# Nanobody design against glycine cleavage system protein H

The target was glycine cleavage system protein H from Lactobacillaceae.

Target sequence: MINMAGTIDDSRYFWKARATDGNFRIGLSDAAREEFGEISSVTFSTSDKEIRDGHDFLTLESPNTVSDTTVLHSPESGEVVRFHTELLYQPDLINSADRNKNWIVEVY

Starting nanobody, numbered sequentially along the chain: QVQLQESGGGLVQPGGSLRLSCAASGSISSFNAVGWYRQPPGKQREWVATILNSGEIIYADSVKGRFAISRDNAKNTVYLQMNDLKPEDTAVYYCNAVKGLRRSWGQGTQVTVSS

Computed backbone of the complex, before any changes:
């Protein structure tokens, strides 16, 4: 987890795509689901106004990690349009392969 | 700060029933969602059920048809009726409330299903 730059690159765990409103969505990739298995909770570990490349972004609870809890770091910097707050109370959404369900944040 | 207090856990035989309660120190109508999670022995915590402010209810597949979540806004209480209990339902059950990006947890109540 430690690197010489002090920055952790978790970008492989996320996808990015243009949303229908012209903004961009970031969501959980197939690689993340394969690595972490069934995620039982999602908590946002960032400010409610912006994400910052390499900074804390999500905390996941999952059985397939060395620890039951994993902190993932943002794959980019950006201004938040909205978070997918349903993930806080309906975690089965993040476990879906459907990008309309497993998205995390929308950014400008 | 809203505090959440679970109650109603205990020891029950397979096939039995229990009703859990989650009492909030403030208005539960102010939350986007209130729900239940559980942590089986030696395993991570897992989601069980959620009731949204709208009244919409969502269940994990493992409990559908056996568990029923409900609420009483006047008493600031959410309930989990658990029927047809199985040994695999043994866990500490936690109440959880969500407002905005934040969540609050209760202290948990132990449910043990054993013959």
């Amino acid at each position: 987890m430690i690197n010489m730059a002090g920055t952790i690159d978790d970008s492989r765990y996320f996808w990015k795509a243009r949303a229908t409103d012209g903004n961009f969505r970031i969501g959980l990739s197939d690689a993340a689901r394969e690595e972490f298995g069934e995620i039982s909770s999602v908590t946002f570990s960032t400010s409610d106004k912006e994400i910052r490349d390499g900074h804390d972004f999500l905390t996941l609870e999952s059985p397939n990690t060395v620890s039951d809890t994993t902190v993932l770091h943002s794959p980019e910097s950006g201004e938040v349009v909205r978070f997918h707050t349903e993930l806080l109370y309906q975690p089965d959404l993040i476990n879906s392969a459907d990008r309309n369900k497993n998205w995390i944040v929308e950014v400008y | 700060q809203v505090q959440l207090q679970e109650s109603g856990g205990g020891l029950v035989q397979p096939g039995g029933s229990l009703r859990l309660s989650c009492a909030a120190s403030g208005s539960i109508s102010s939350f986007n969602a209130v729900g239940w999670y559980r942590q089986p022995p030696g395993k991570q915590r897992e989601w069980v059920a959620t009731i949204l402010n709208s009244g919409e209810i969502i269940y994990a597949d493992s409990v559908k048809g056996r568990f029923a979540i409900s609420r009483d806004n006047a008493k600031n209480t959410v309930y989990l009726q658990m029927n047809d209990l199985k040994p695999e339902d043994t866990a500490v059950y936690y109440c959880n409330a969500v407002k905005g990006l934040r969540r609050s947890w209760g202290q948990g109540t132990q449910v043990t299903v054993s013959s």

All complexes here were modeled, and every binding outcome is a prediction drawn from them, not a measurement.

## The CDR loops and the target helix

The first mutant carried L52V in CDR2. With the starting design as the parent, the swap raised predicted affinity for the target. The binder's leucine had rested against target Y89, an aromatic residue in a helix, and valine kept that contact. A shorter, less flexible side chain may have been cheaper to hold in place, although the contacts themselves did not explain the gain. This mutant became the parent.

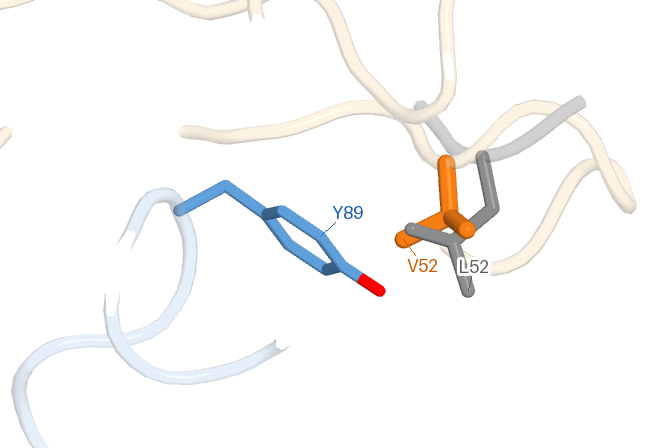
Binder swap L52V beside target Y89, with the old side chain in gray, the new one in orange and the target in blue. Dashes in these pictures mark polar contacts in a single prediction; only those that persist from model to model count as bonds in the text.

The next mutant combined G100D and L101F in CDR3. In their presence, predicted binding appeared greatly diminished. In the parent, binder G100 had only grazed target T85 and L88, while binder L101 lay against target F44, D48 and F83. The mutant could not be placed reliably on the target, so there were no new contacts to compare. Neither swap could be blamed individually, and the parent was retained.

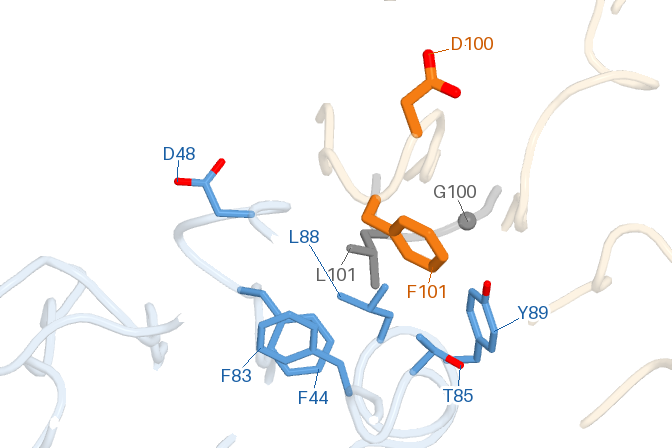
Binder swaps G100D and L101F, with target F44, D48, F83, T85, L88 and Y89.

After N32D in CDR1 and E56R in CDR2, the binder likely bound more tightly, according to the model. Binder position 32 made no steady contact with the target as either asparagine or aspartate. Binder E56 had made none either, but arginine formed a salt bridge with target E86, on the same helix as Y89. Reversing the charge near an acidic residue was a plausible source of the gain, though this mutant did not separate the swaps. Both were carried forward.

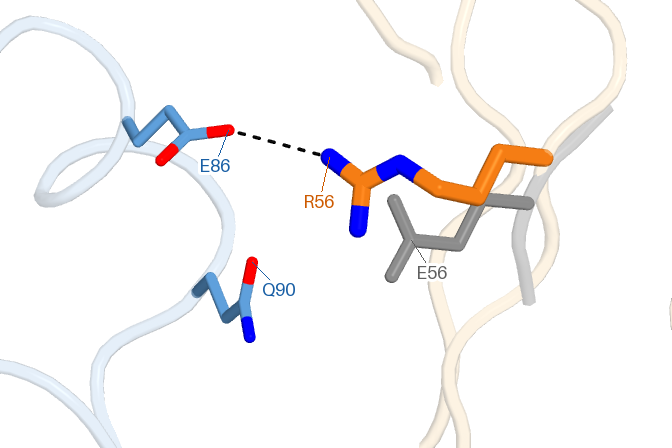
Binder swap E56R, with target E86 and Q90.

A33L in CDR1 and T50R in CDR2 together probably left the binder holding the target far less tightly, as modeled. Binder A33 and T50 had both sat against target Y89, and T50 had also hydrogen-bonded to its backbone. With the larger side chains, no dependable binding arrangement emerged. Crowding around the tyrosine and loss of the threonine's hydrogen bond were both possible causes. The swaps were dropped.

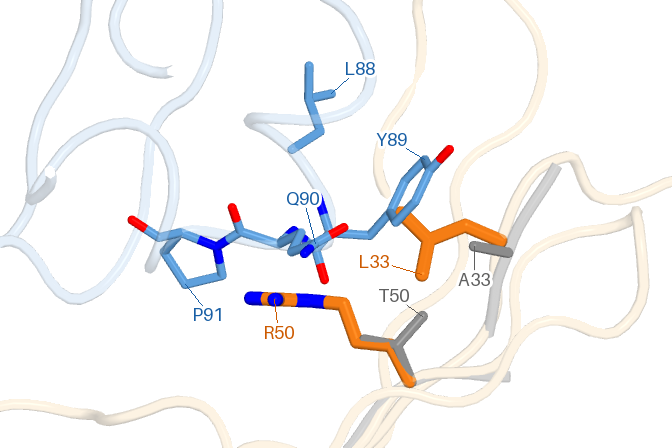
Binder swaps T50R and A33L overlaid on the parent's pose, with target L88, Y89, Q90 and P91.

## CDR3 and the surface near target F44

Relative to the parent, the CDR3 swap L101D lowered predicted affinity. The binder's leucine had contacted target F44, D48 and F83. Aspartate still reached F44 and touched target S47, but no longer engaged D48 or F83. Elsewhere, binder framework residue Y37 picked up a contact with target P91. A carboxylate was presumably a poor substitute for leucine beside aromatic rings and close to another acid. The parent kept L101.

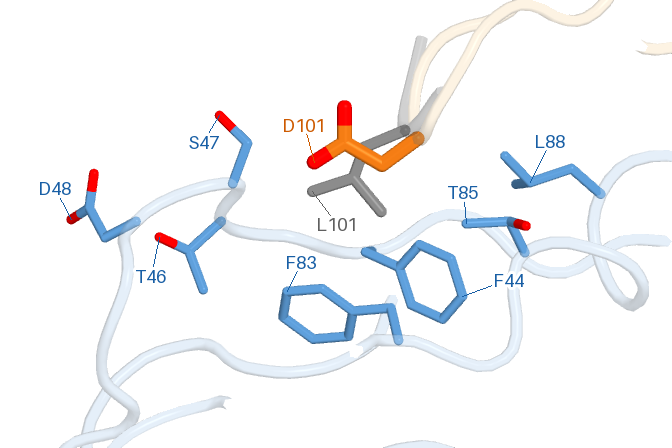
Binder swap L101D, with target F44, S47, D48, F83 and L88 among the residues shown.

With V52K in CDR2 and G100R in CDR3 present, binding appeared diminished in the prediction. Binder V52 touched target Y89 only lightly in this parent, whereas lysine lay against it and formed a salt bridge with target E86. Binder G100 had skimmed target T85 and L88, and arginine there paired with target D48. These added contacts did not explain the loss. Long charged side chains give up water and freedom of movement when they bind, and the salt bridges may not have repaid that cost. Neither swap was kept.

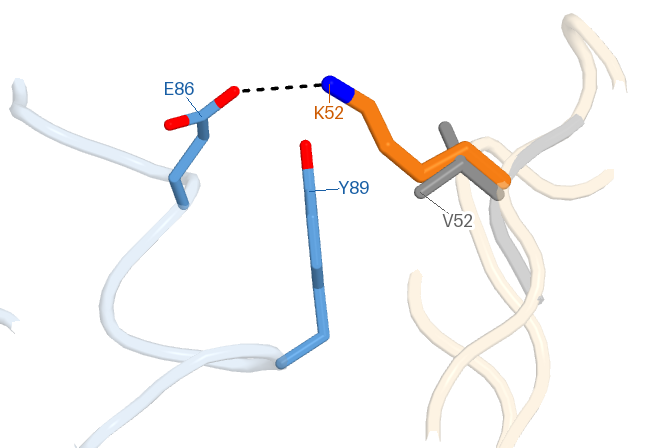
Binder swap V52K, with target E86 and Y89.

After G100I alone, the binder was predicted to bind much as before. Glycine had brushed target T85 and L88, and isoleucine made only a faint contact with L88. The added hydrophobic bulk apparently found little surface to cover, which suggested that this CDR3 position lay at the margin of the interface. The parent was unchanged.

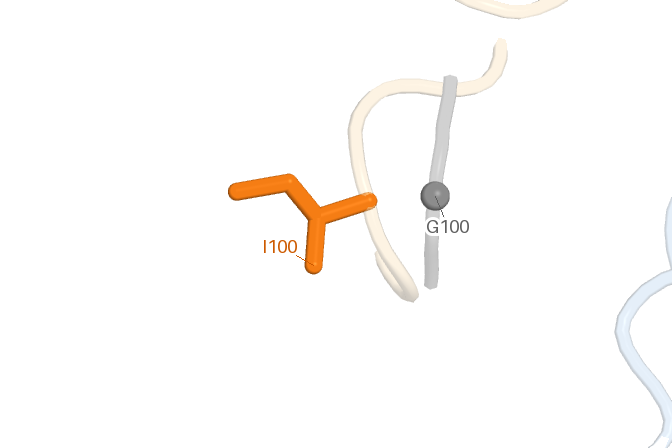
Binder swap G100I, with no target residue close enough to be drawn.

## Side chains facing target L88 and Y89

Pairing A33S in CDR1 with R102Y in CDR3 probably left the binder gripping the target less tightly in the model. Serine contacted target Y89 just as alanine had. Binder R102 had been in slight contact with target L88, and tyrosine found no steady partner. A hydroxyl may have suited the spot beside Y89 less well than a plain methyl group, or the lost positive charge may have mattered. The contacts did not settle the question, and both swaps were discarded.

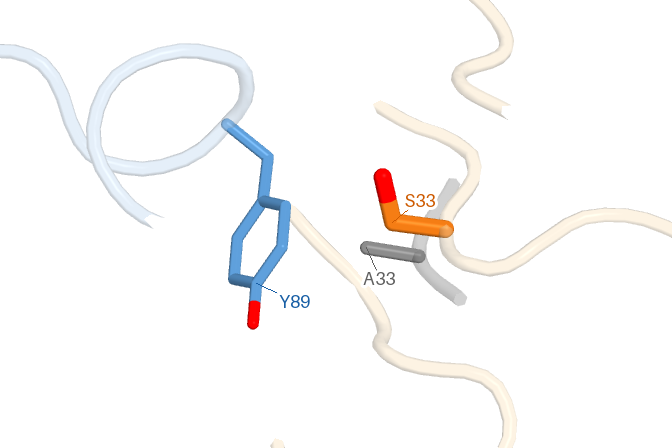
Binder swap A33S beside target Y89.

Against the same parent, T50L in CDR2 with R103L in CDR3 sharply lowered predicted affinity. Binder T50 had hydrogen-bonded to the backbone of target Y89 and rested against that residue. Binder R103 had lain along target L88 while hydrogen-bonding to target T43 and to the backbones of V42 and L88, linking a strand of the target with its helix. The mutant had no trustworthy modeled position on the target. Leucine side chains cannot form hydrogen bonds, so the loss of these polar anchors was a reasonable explanation, though their separate shares were unknown. The parent stayed.

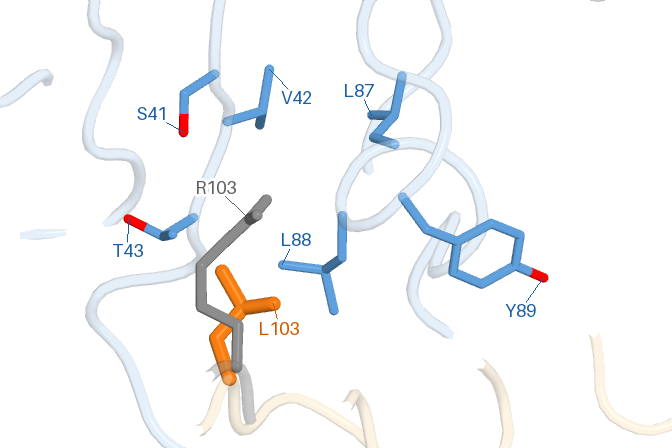
Binder swap R103L, with target V42, T43, L88 and Y89 among the residues shown.

In the presence of V98I and G100D, both in CDR3, predicted binding appeared enhanced. Like valine before it, binder I98 nestled against target L88 and Y89, and its extra carbon may have filled that space more fully. At binder position 100, glancing contacts with target T85 and L88 gave way to an equally light one with S47. The neighboring binder L101 lost its contact with target D48 and now lay against F44, S47, F83, T85 and L88. The gain could not be assigned to either swap, but it showed that D100, also present in the earlier mutant with L101F, could be accommodated. This mutant became the parent.

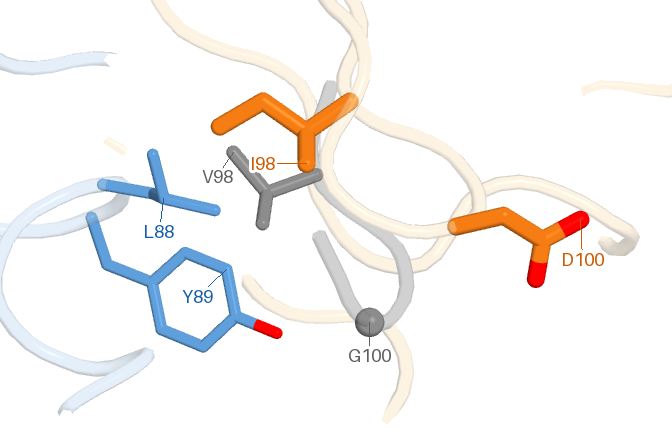
Binder swaps V98I and G100D, with target L88 and Y89.

## CDR2 along the helix and CDR3 beside the strands

The CDR2 swap I58L probably left the binder holding the target just as tightly, going by the prediction. Isoleucine had contacted target Q90, and leucine kept that contact while also reaching target Y89. Rearranging the same hydrophobic bulk brought no clear benefit despite the wider reach, so the parent kept I58.

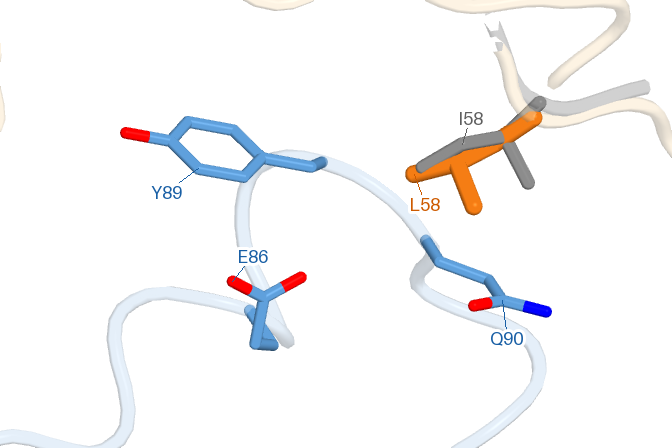
Binder swap I58L, with target E86, Y89 and Q90.

Compared with the parent, I58L combined with the CDR3 swap R102P greatly lowered predicted affinity. Binder L58 again touched target Y89 and Q90. Binder R102 had only skirted target S47, and proline lightly touched target T43 and T59 instead. The larger changes came next door, where binder L101 lost target F83 and binder R103 lost its hydrogen bonds to target T43 and the V42 backbone. Binder W105 gained a hydrogen bond and close contact with target E61, evidently without making up the difference. Since I58L alone had been neutral, proline was the likely cause, perhaps because its rigid backbone reshaped the loop. The mutant was set aside.

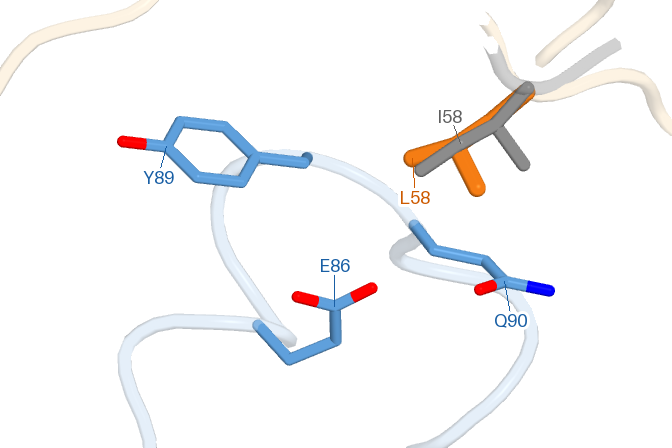
Binder swap I58L, shown with target E86, Y89 and Q90.

With V52I in CDR2 and L101D in CDR3, modeled binding appeared diminished. Isoleucine preserved valine's contact with target Y89. Aspartate, however, traded the leucine's snug fit against target F44, S47, F83, T85 and L88 for faint contacts with T43, F44, S47 and L88. Binder R103 also stopped resting against target L88. This resembled the earlier result for L101D alone and pointed again to a need for a nonpolar side chain, although V52I could have contributed. Neither swap was adopted.

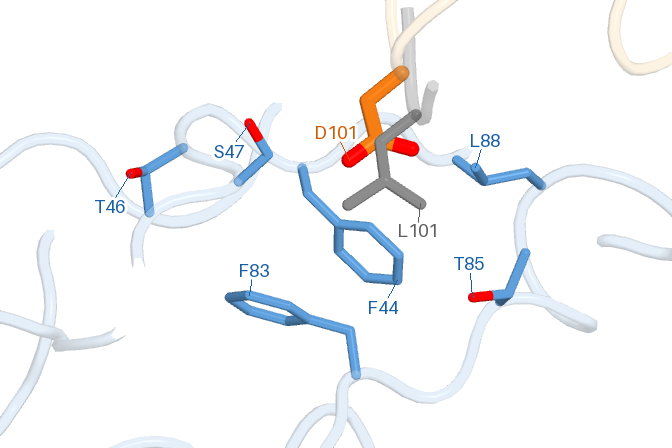
Binder swap L101D, with target F44, S47, F83, T85 and L88 among the residues shown.

After I58S in CDR2 and L101F in CDR3, the binder was expected to bind about as before. Serine kept the isoleucine's contact with target Q90. Phenylalanine covered target F44, S47, F83 and L88, much as leucine had, but missed T85. Binder W47 gained a contact with target Y89, while binder R103 no longer lay against target L88. The patch therefore seemed to accept an aromatic ring. This mutant contained both D100 and F101, so the earlier large loss with that pair apparently depended on the rest of the sequence. The parent was retained.

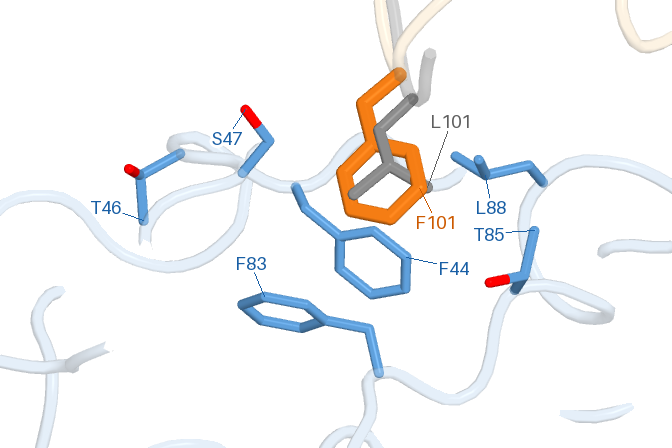
Binder swap L101F, with target F44, S47, F83, T85 and L88 among the residues shown.

R56H in CDR2 probably left the binder far less tightly bound, as computed. Arginine had formed the salt bridge with target E86, whereas histidine, which is shorter and mostly uncharged at neutral pH, made no steady target contact. As a lone swap, it isolated the importance of R56 and supported the idea that E56R had driven the earlier gain. R56 stayed.

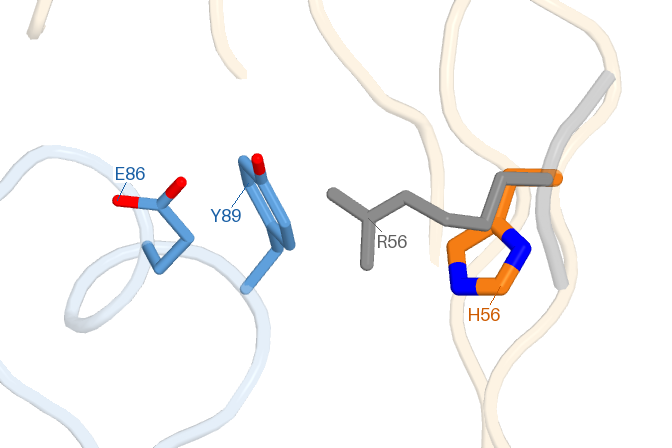
Binder swap R56H, with target E86 and Y89.

With the parent as the baseline, A33V in CDR1 plus I58S in CDR2 lowered predicted affinity by a wide margin. Binder A33 had sat against target Y89 and binder I58 against target Q90, but the mutant gave no reliable complex. I58S had been tolerated alongside L101F, so suspicion fell on the branched valine, which may have crowded Y89. A33V was never tried alone, however. Both swaps were dropped.

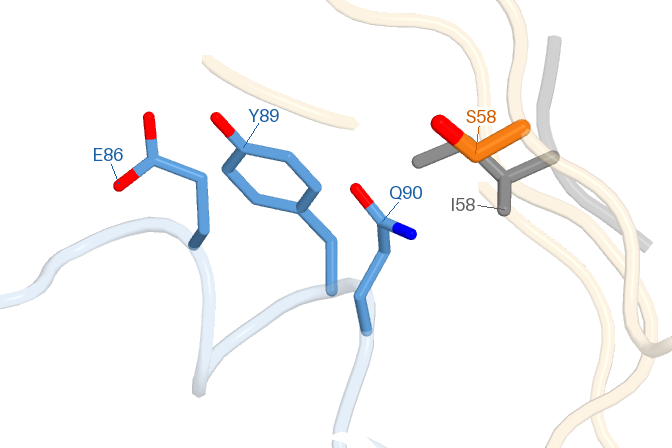
Binder swap I58S, shown with target E86, Y89 and Q90.

## The whole interface

The best design was the parent established by V98I and G100D, which also carried L52V, N32D and E56R. It was predicted to bind far better than the starting nanobody, and its interface was modeled with confidence.

Final sequence: QVQLQESGGGLVQPGGSLRLSCAASGSISSFDAVGWYRQPPGKQREWVATIVNSGRIIYADSVKGRFAISRDNAKNTVYLQMNDLKPEDTAVYYCNAIKDLRRSWGQGTQVTVSS

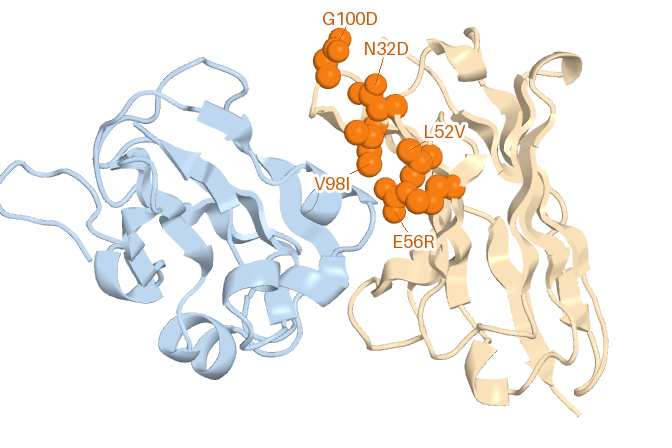
The final complex, with the target in pale blue, the binder in pale orange and the side chains that differ from the start as orange spheres.

The predictions favored a close fit around target L88 and Y89, with alanine at binder position 33, threonine at 50, valine at 52 and isoleucine at 98. Binder T50 and W47 hydrogen-bonded to the Y89 backbone. Binder R103 bonded to target T43 and the V42 and L88 backbones, suggesting a need for a long hydrogen-bond donor there. Framework residues Q44 and R45, which were never varied, held target S40, and R45 also paired with target E61.

Target E86 was best served by arginine at binder position 56. The patch around target F44 and F83 favored a sizable hydrophobic side chain at binder position 101, either leucine or, in one background, phenylalanine. Binder positions 58 and 100 seemed more permissive.

The predictions argued against aspartate at binder position 101, histidine at 56 and proline at 102. Every mutant that replaced binder A33, T50 or R103 also fared worse, though always alongside another swap. Extra salt bridges were not enough in themselves: the modeled interface favored a well-placed charge with the surrounding hydrophobic fit and backbone hydrogen bonds left intact.